A nanobody against a bacterial DUF503 protein, one step at a time

Our starting design was a nanobody of 116 residues, which lay against a helix and a neighbouring strand of its target, a DUF503 domain-containing protein from an unclassified bacterium. Everything I describe, structures and outcomes alike, came from prediction, and real binding may differ.

The target's sequence: MDDVRIYTGTLIADLLYSSARSLKERRGPLRAISQRLRNNDFAVAQVGPADRVQRVFLAVTAVSGREGLLQKRLDEAERIIFAGEFEVADLRRVITSETFHSY

The starting nanobody: EVQLVESGGGLVQAGGSLRLSCAASGSTIGGNNMGWYRQAPGKQRVVVASITSEDLTNYSNSVKGRFTISRDNAKNTVYLQMNSLKPEDTAVYYCWLTPGLVPIYWGQGTQVTVSS

Modelled complex:
């Protein structure tokens, strides 16, 4: 009987681009941060309201078989977000785990 | 219960320095993510600095190179060293601690005012 443990973690970022006057002006910075995250093997989605000119919500997800490794992956995602052109209003982690029993 | 007490704020002239302290009680700061956010009048709150349980630090672009977050686990205290202060840094600064998803703990804040 084998136990398979999976950890899934999502970083939800509340991001501000205070100089934007239109959705077009934030498109480049949003694409850049999203691509950097995807290039580092994160799943990335814009979530929540899409029509806020100066505010965007980004969800960034990773998976691991080890919680410690998942936490380090989420730390890496945070670093990428802080290196981008957006200010960070808030950052939350949502971590879930599952165990599958193989018999 | 977890309590966070900020200190070190005040009035300072542009170009000056301040060191904020955040003393924690009711929980150790080791193993926790901590940081500072600020809110200026009429503005949205922003995270200015964070430090992870592994001592990885992040800074907003507006403070990189000027502010340094650090912690002293023996004193159960996190610090924000603020150098080369600008009038734009005027805000209430809040310390926060998150042991995970919940609970998230905040202090009462300390006012920083930078005069030109």
């Amino acid at each position: 009987m084998d136990d398979v443990r999976i950890y899934t973690g999502t970083l939800i970022a509340d991001l501000l681009y205070s100089s934007a006057r239109s959705l077009k002006e934030r498109r480049g910075p949003l694409r850049a941060i999203s691509q950097r995250l995807r290039n580092n093997d994160f799943a990335v989605a814009q979530v929540g309201p899409a029509d806020r000119v100066q505010r965007v919500f980004l969800a960034v997800t990773a998976v691991s078989g080890r919680e410690g490794l998942l936490q380090k992956r989420l730390d890496e995602a945070e670093r990428i977000i802080f290196a981008g052109e957006f200010e960070v209003a808030d950052l939350r982690r949502v971590i879930t785990s599952e165990t599958f029993h193989s018999y | 219960e977890v309590q966070l007490v900020e200190s070190g704020g005040g009035l300072v002239q542009a170009g000056g320095s301040l060191r904020l302290s955040c003393a924690a009680s009711g929980s150790t700061i080791g193993g926790n993510n901590m940081g500072w956010y600020r809110q200026a009048p009429g503005k949205q709150r922003v995270v200015v600095a964070s430090i992870t349980s592994e001592d990885l630090t992040n800074y907003s672009n507006s403070v990189k190179g000027r502010f340094t977050i650090s912690r002293d686990n023996a004193k159960n205290t996190v610090y924000l060293q603020m150098n080369s202060l600008k009038p734009e840094d005027t805000a209430v600064y809040y310390c926060w601690l998150t042991p995970g998803l919940v609970p998230i703990y905040w202090g009462q804040g300390t006012q920083v005012t930078v005069s030109s």

Residues are numbered sequentially along each chain, not by an antibody scheme. In the nanobody's framework, Val47 made a backbone hydrogen bond with the target's Val88 and packed on Phe82, Gln44 and Val46 rested on the target's Leu16 and Glu87, and Asn61 hydrogen-bonded to the backbone of the target's Gly84. CDR2 faced the helix, with Thr52 and Leu56 against the target's Asp75 and Asn58 against Phe82. CDR3 faced the strand, with Leu101 on the target's Val94 and Ile104 on Arg92. Each step was made on the best design so far, the incumbent, and compared with it.

We began with L101W in CDR3, which was predicted to be neutral. The leucine had packed on the target's Val94, whereas the tryptophan lay against Gln71 and Arg93, and the binder's Thr52 lost touch with the target's Asp75. The larger ring found different partners for no net gain, so the starting design stayed.

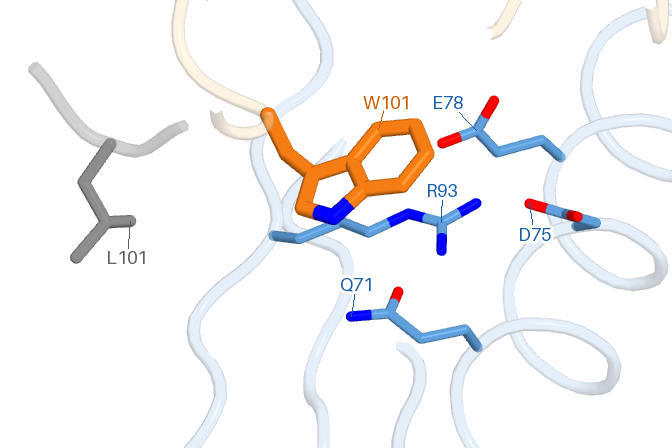
L101W near the target's Gln71, Asp75, Glu78 and Arg93, with the old binder laid onto the new pose, the old side chain gray, the new one orange and target residues blue. Only one of the repeated predictions is pictured each time, with dashes for its possible hydrogen bonds; the text goes by what most predictions agree on, which may be fewer bonds.

Next came N33D/S50V/L101F/I104L, and predicted affinity fell steeply. The binder's Asn33 and Ser50 had only grazed the target's Arg93 and Phe82, while Leu101 and Ile104 had packed along the strand. The variant could not be placed reliably on the target, which left no new contacts to read and no way to divide the blame.

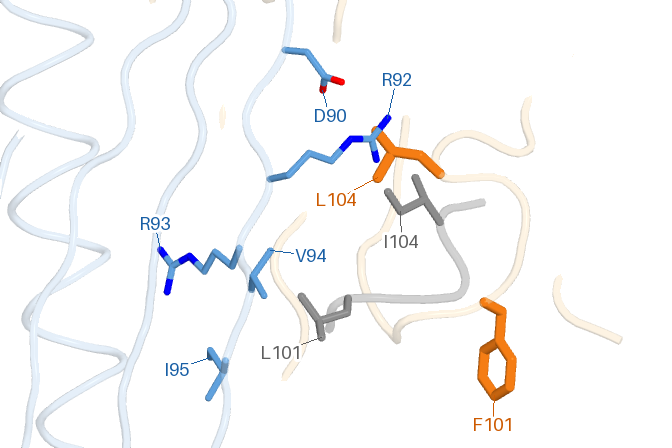
L101F/I104L, laid onto the earlier design's pose, beside the target's Asp90, Arg92, Arg93, Val94 and Ile95.

N33D alone, in CDR1, was also predicted to be strongly deleterious, again with no dependable binding arrangement. An aspartate might look attractive near the target's Arg93, which the asparagine had brushed. But the target's Glu78 lay in the same region, and repulsion between the acids is one possible explanation.

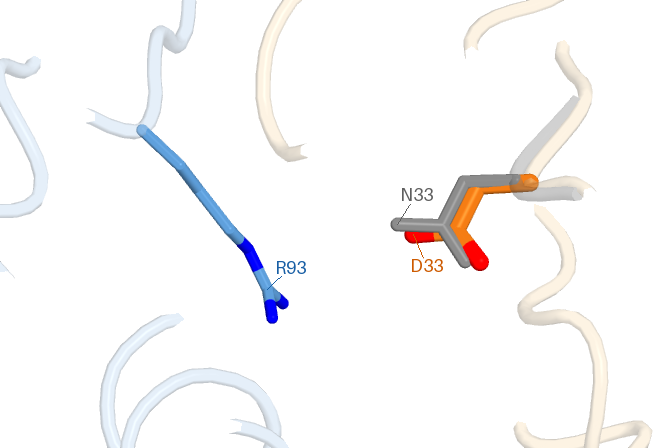
N33D, laid onto the earlier design's pose, with the target's Arg93.

N33H/S50E/L56S/L101F came out far behind in the prediction. It replaced the leucines that had rested on the target's Asp75 and Val94, along with the residues that skimmed Arg93 and Phe82. A new glutamate facing a helix with acids of its own could have been costly, but with no settled pose and several changes together, that remained a guess.

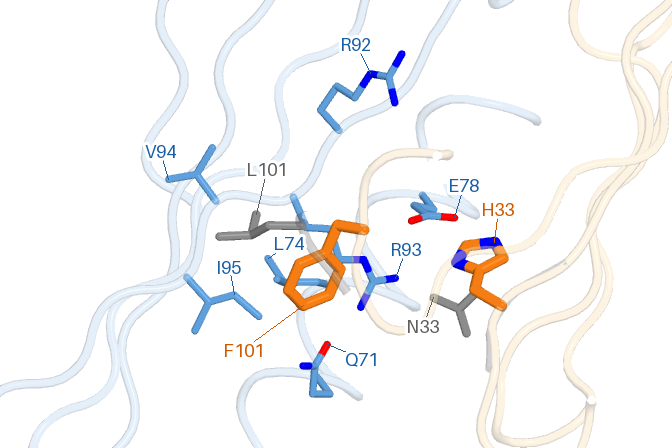
L101F and N33H, laid onto the earlier design's pose, among target residues including Gln71, Glu78, Arg93 and Val94.

Y59R, in CDR2, was expected to be a much weaker binder. The tyrosine had made only glancing contact with the target's Phe82, yet the arginine variant found no convincing pose. The contacts did not explain so large a loss, and the starting design remained the incumbent.

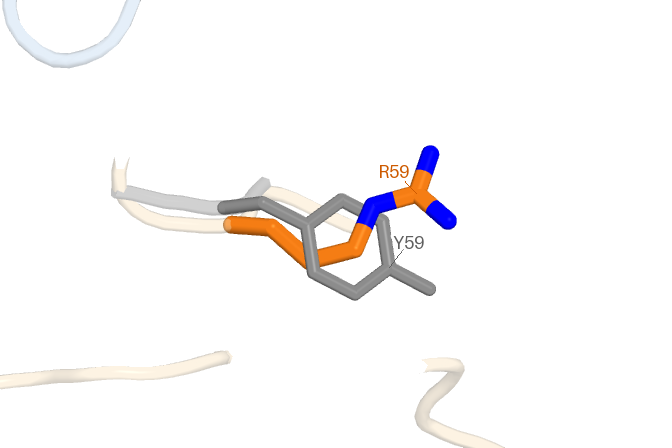
Y59R, with no target residue close enough to be drawn.

With N33W, predicted affinity rose. Where the asparagine had hardly reached the target's Arg93, the tryptophan hydrogen-bonded to Glu78 on the helix and packed on Glu78, Leu91, Arg92 and Arg93. An indole offers a broad, flat face and an NH donor, which probably let it tie helix and strand together. Elsewhere the binder's Glu54 met the target's Lys72, while Val46 and Leu56 lost their packing. This became the incumbent.

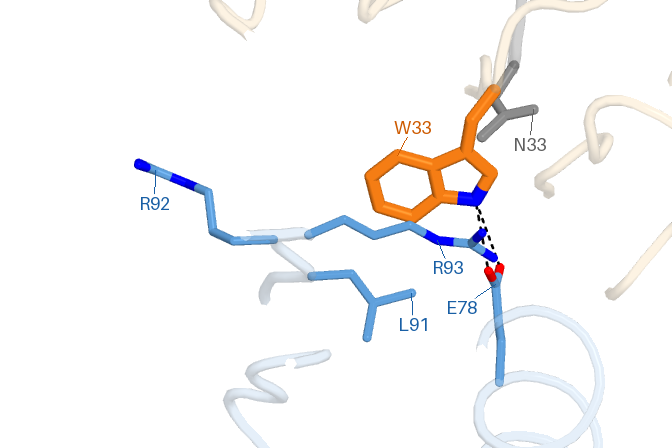
N33W with the target's Glu78, Leu91, Arg92 and Arg93.

L101F, made on that design, was predicted to be neutral. The binder's Leu101 now rested on the target's Ile95, and the phenylalanine did the same. An aromatic ring apparently offered nothing extra there, so we kept the leucine.

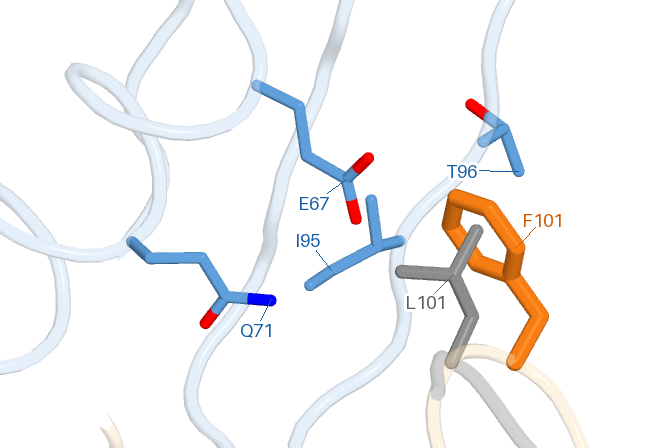
L101F near the target's Glu67, Gln71, Ile95 and Thr96.

For W33Y/E54Y/N58Y/L101Y, predicted affinity dropped sharply. The tyrosines replaced the tryptophan between helix and strand, together with the residues touching the target's Lys72, Phe82 and Ile95, and no trustworthy pose emerged. Losing the indole was a natural suspect, although this step could not isolate it.

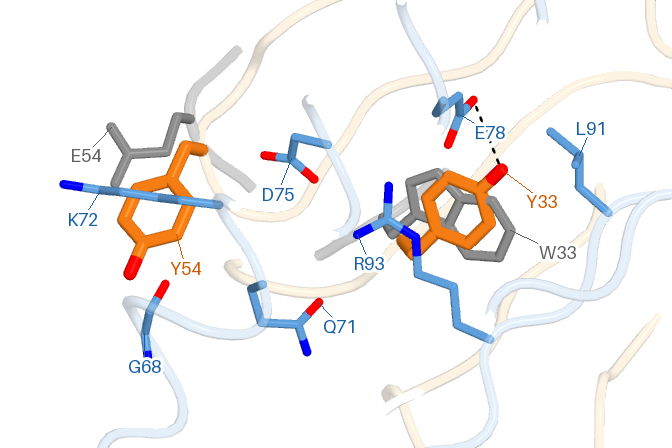
W33Y/E54Y among target residues including Lys72, Asp75, Glu78, Leu91 and Arg93.

T98Q, in CDR3, came out ahead in the prediction. The threonine had held no lasting contact, but the glutamine hydrogen-bonded to the backbone of the target's Arg93. Its longer reach and neutral amide plausibly suited the exposed backbone of a strand. The binder's Ser53 also took over from Thr52 in hydrogen-bonding to the target's Asp75, and Leu101 reached the target's Glu67. The incumbent now carried N33W/T98Q.

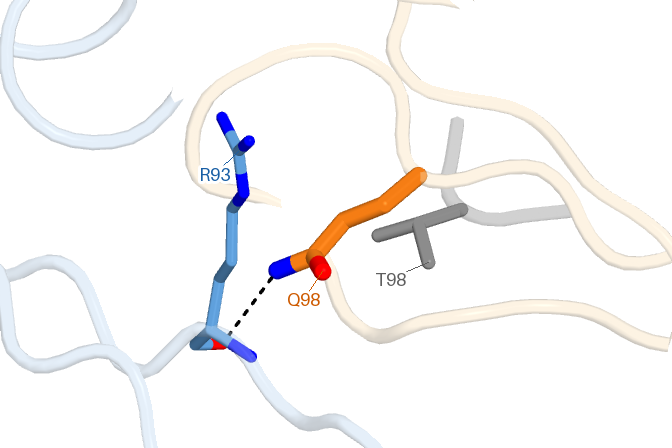
T98Q with the target's Arg93.

S50N/S53A/L56Y/N58F, all in CDR2, was expected to be a weaker binder. Asn50 preserved the serine's hydrogen bond to the target's Glu78, and Phe58 extended the contact with Phe82 to Glu78 and Arg79. The framework's Tyr37 also engaged the target's Asp90 and Leu91. However, Ala53 could not hydrogen-bond to the target's Asp75, Tyr56 scarcely touched that residue, and the binder's Glu54 lost a salt bridge with Lys72. The added packing did not deliver a gain, and no single change could be blamed.

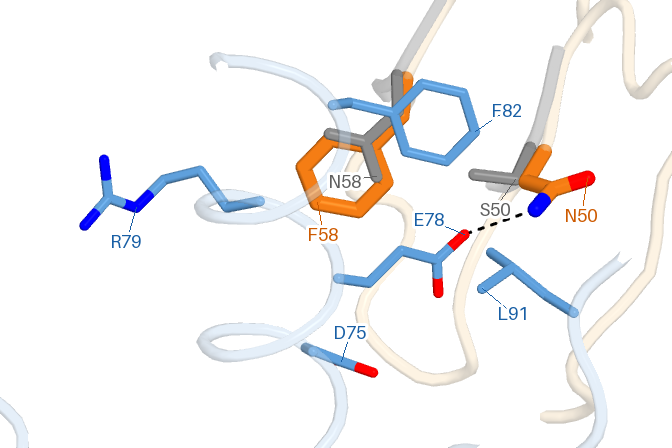
N58F and S50N with the target's Asp75, Glu78, Arg79, Phe82 and Leu91.

W33H/T52S/N58Y/Q98N was predicted to be strongly deleterious. Much of the polar pattern looked sound: His33 still hydrogen-bonded to the target's Glu78, Asn98 still reached the backbone of Arg93, and Ser52 and Tyr58 both bonded to Asp75. But the histidine no longer packed on the target's Leu91 or Arg92, and the binder's Ser53 and Glu54 lost their polar links to the helix. The smaller ring may have contributed, though it came in company.

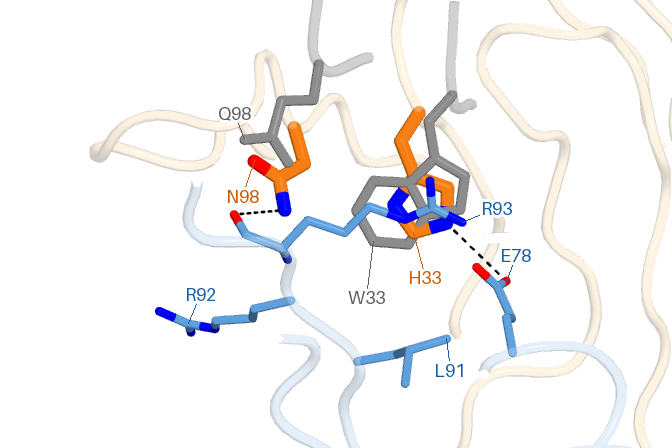
W33H/Q98N with the target's Glu78, Leu91, Arg92 and Arg93.

L101S left predicted affinity essentially unchanged. The leucine had touched the target's Tyr7, Glu67 and Ile95. The serine kept only Ile95, while the binder's Thr52 regained its hydrogen bond to the target's Asp75. With large and small residues faring alike, position 101 seemed to depend little on hydrophobic bulk. The incumbent stood.

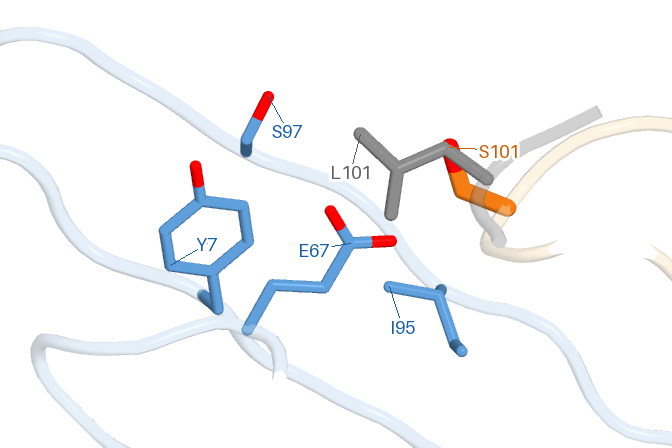
L101S near the target's Tyr7, Glu67, Ile95 and Ser97.

I104H, further along CDR3, was likewise predicted to be neutral. The isoleucine had no persistent partner in the incumbent, and the histidine packed on the target's Arg92. Rings often lie well against arginine, but this contact was not enough to displace the incumbent.

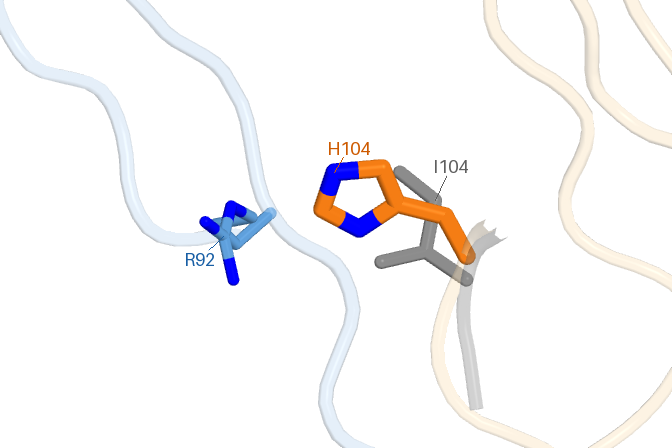
I104H with the target's Arg92.

L56V came out level in the prediction. Neither leucine nor valine kept steady contact with the target, so shortening this CDR2 side chain had little to disturb. We stayed with the incumbent.

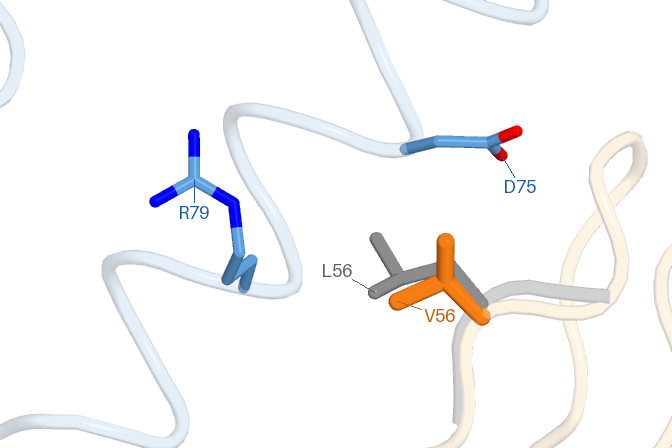
L56V near the target's Asp75 and Arg79.

S53F made no appreciable difference to predicted affinity. The serine's hydrogen bond to the target's Asp75 gave way to phenylalanine packing on Gln71, and the framework's Gln44 gained a hydrogen bond to the target's Arg55. Either the serine's bond mattered little or the new contacts compensated. The change was not kept.

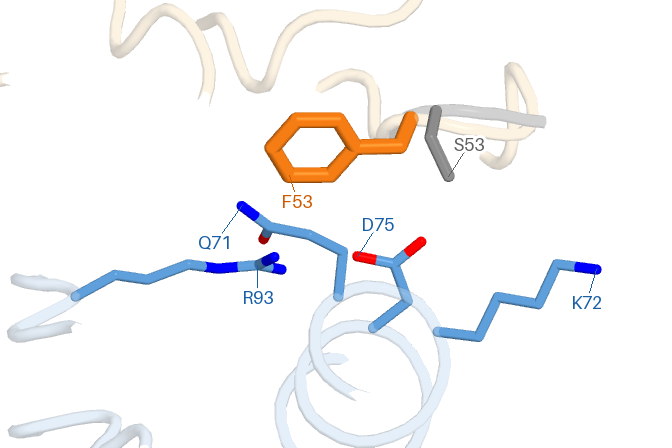
S53F with the target's Gln71, Lys72, Asp75 and Arg93.

W33H on its own was expected to be a weaker binder. The histidine retained the hydrogen bond and packing with the target's Glu78 but lost Leu91, Arg92 and Arg93. Other contacts shifted too: the binder's Arg45 reached the backbone of the target's Ala89, while Val47 left Asp90 and Glu54 lost its salt bridge with Lys72. I take this to mean that a donor for Glu78 was only part of the job, and that the tryptophan's reach across to the strand mattered as well.

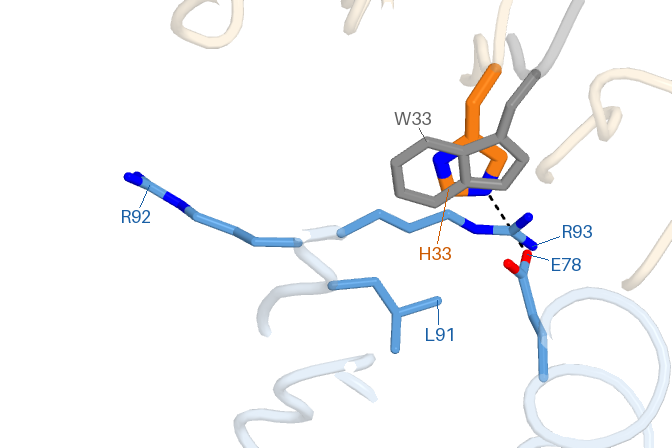
W33H with the target's Glu78, Leu91, Arg92 and Arg93.

With S50G, predicted affinity fell. The serine had hydrogen-bonded to the target's Glu78, which the glycine could hardly touch. No other contact changed, so the missing hydroxyl was the simplest explanation, though glycine's flexibility might have added to the cost. Ser50 stayed.

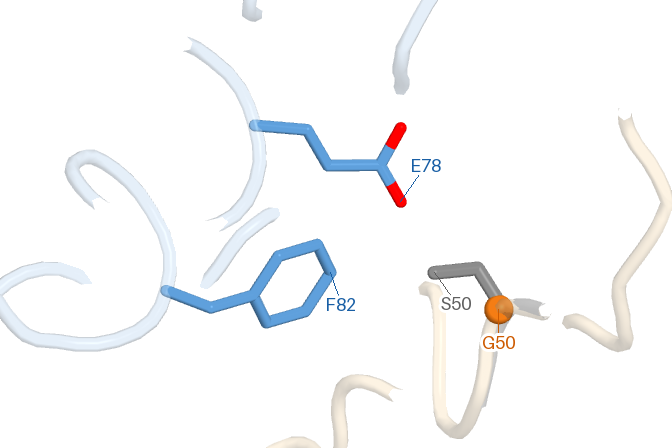
S50G with the target's Glu78 and Phe82.

Q98D came out far behind in the prediction. The glutamine's hydrogen bond to the backbone of the target's Arg93 disappeared, and the nanobody adopted a different pose, with Asp98 forming a salt bridge to the target's Arg52. A short carboxylate cannot donate a hydrogen bond as an amide can, which may have undermined the original arrangement. A salt bridge somewhere else did not rescue it.

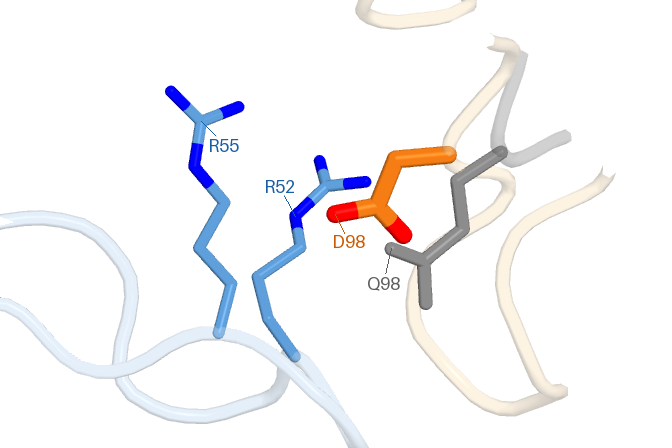
Q98D with the target's Arg52 and Arg55, the old binder laid onto the new pose.

L56V/N58I/L101S/I104H was predicted to be beneficial. Val56 now packed on the target's Asp75, and Ile58 covered Glu78 and Arg79 as well as Phe82. Ser101 traded the leucine's packing for a hydrogen bond to the backbone of the target's Ile95, and His104 lay on Arg92. The binder's Trp33 also reached the target's Leu11 and Tyr37 engaged Asp90, although Ser53's hydrogen bond and Glu54's salt bridge were lost. L56V, L101S and I104H had each been neutral alone, which makes N58I tempting to credit, but it was never tried alone and the changes may have worked together. This became the incumbent.

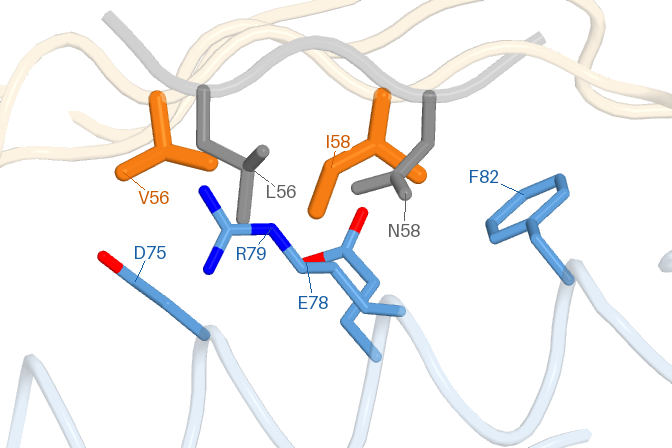
N58I and L56V with the target's Asp75, Glu78, Arg79 and Phe82.

That design, carrying N33W/L56V/N58I/T98Q/L101S/I104H, was the best overall. It had a confidently modelled interface and was expected to be a much stronger binder than the start.

Its sequence: EVQLVESGGGLVQAGGSLRLSCAASGSTIGGNWMGWYRQAPGKQRVVVASITSEDVTIYSNSVKGRFTISRDNAKNTVYLQMNSLKPEDTAVYYCWLQPGSVPHYWGQGTQVTVSS

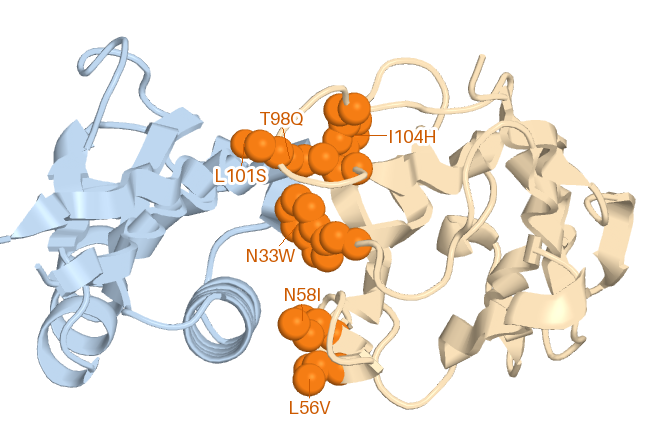
The whole final complex, with the target pale blue, the binder pale orange and the side chains that differ from the start as orange spheres.

So what did this target want? The predictions favored a binder that held the helix and the adjacent strand at once. The clearest support was for tryptophan at binder position 33, bonding to the target's Glu78 while packing on Leu91, Arg92 and Arg93. They also favored a small polar residue at 50, serine, for a further bond to Glu78, and a neutral amide at 98, glutamine, for the backbone of Arg93. The framework completed the interface, with Val47 paired to the target's Val88, and Tyr37 and Arg45 engaging Asp90, though none of these was varied.

Isoleucine at 58, over the target's Glu78, Arg79 and Phe82, was favored only as part of a combination. Aromatic residues there reached the same patch, but appeared only in variants that fell behind. Binder positions 53, 56, 101 and 104 tolerated the single changes tried. The predictions argued against aspartate at 33 or 98, shrinking Trp33 to histidine, removing the side chain of Ser50, and replacing Tyr59 with arginine.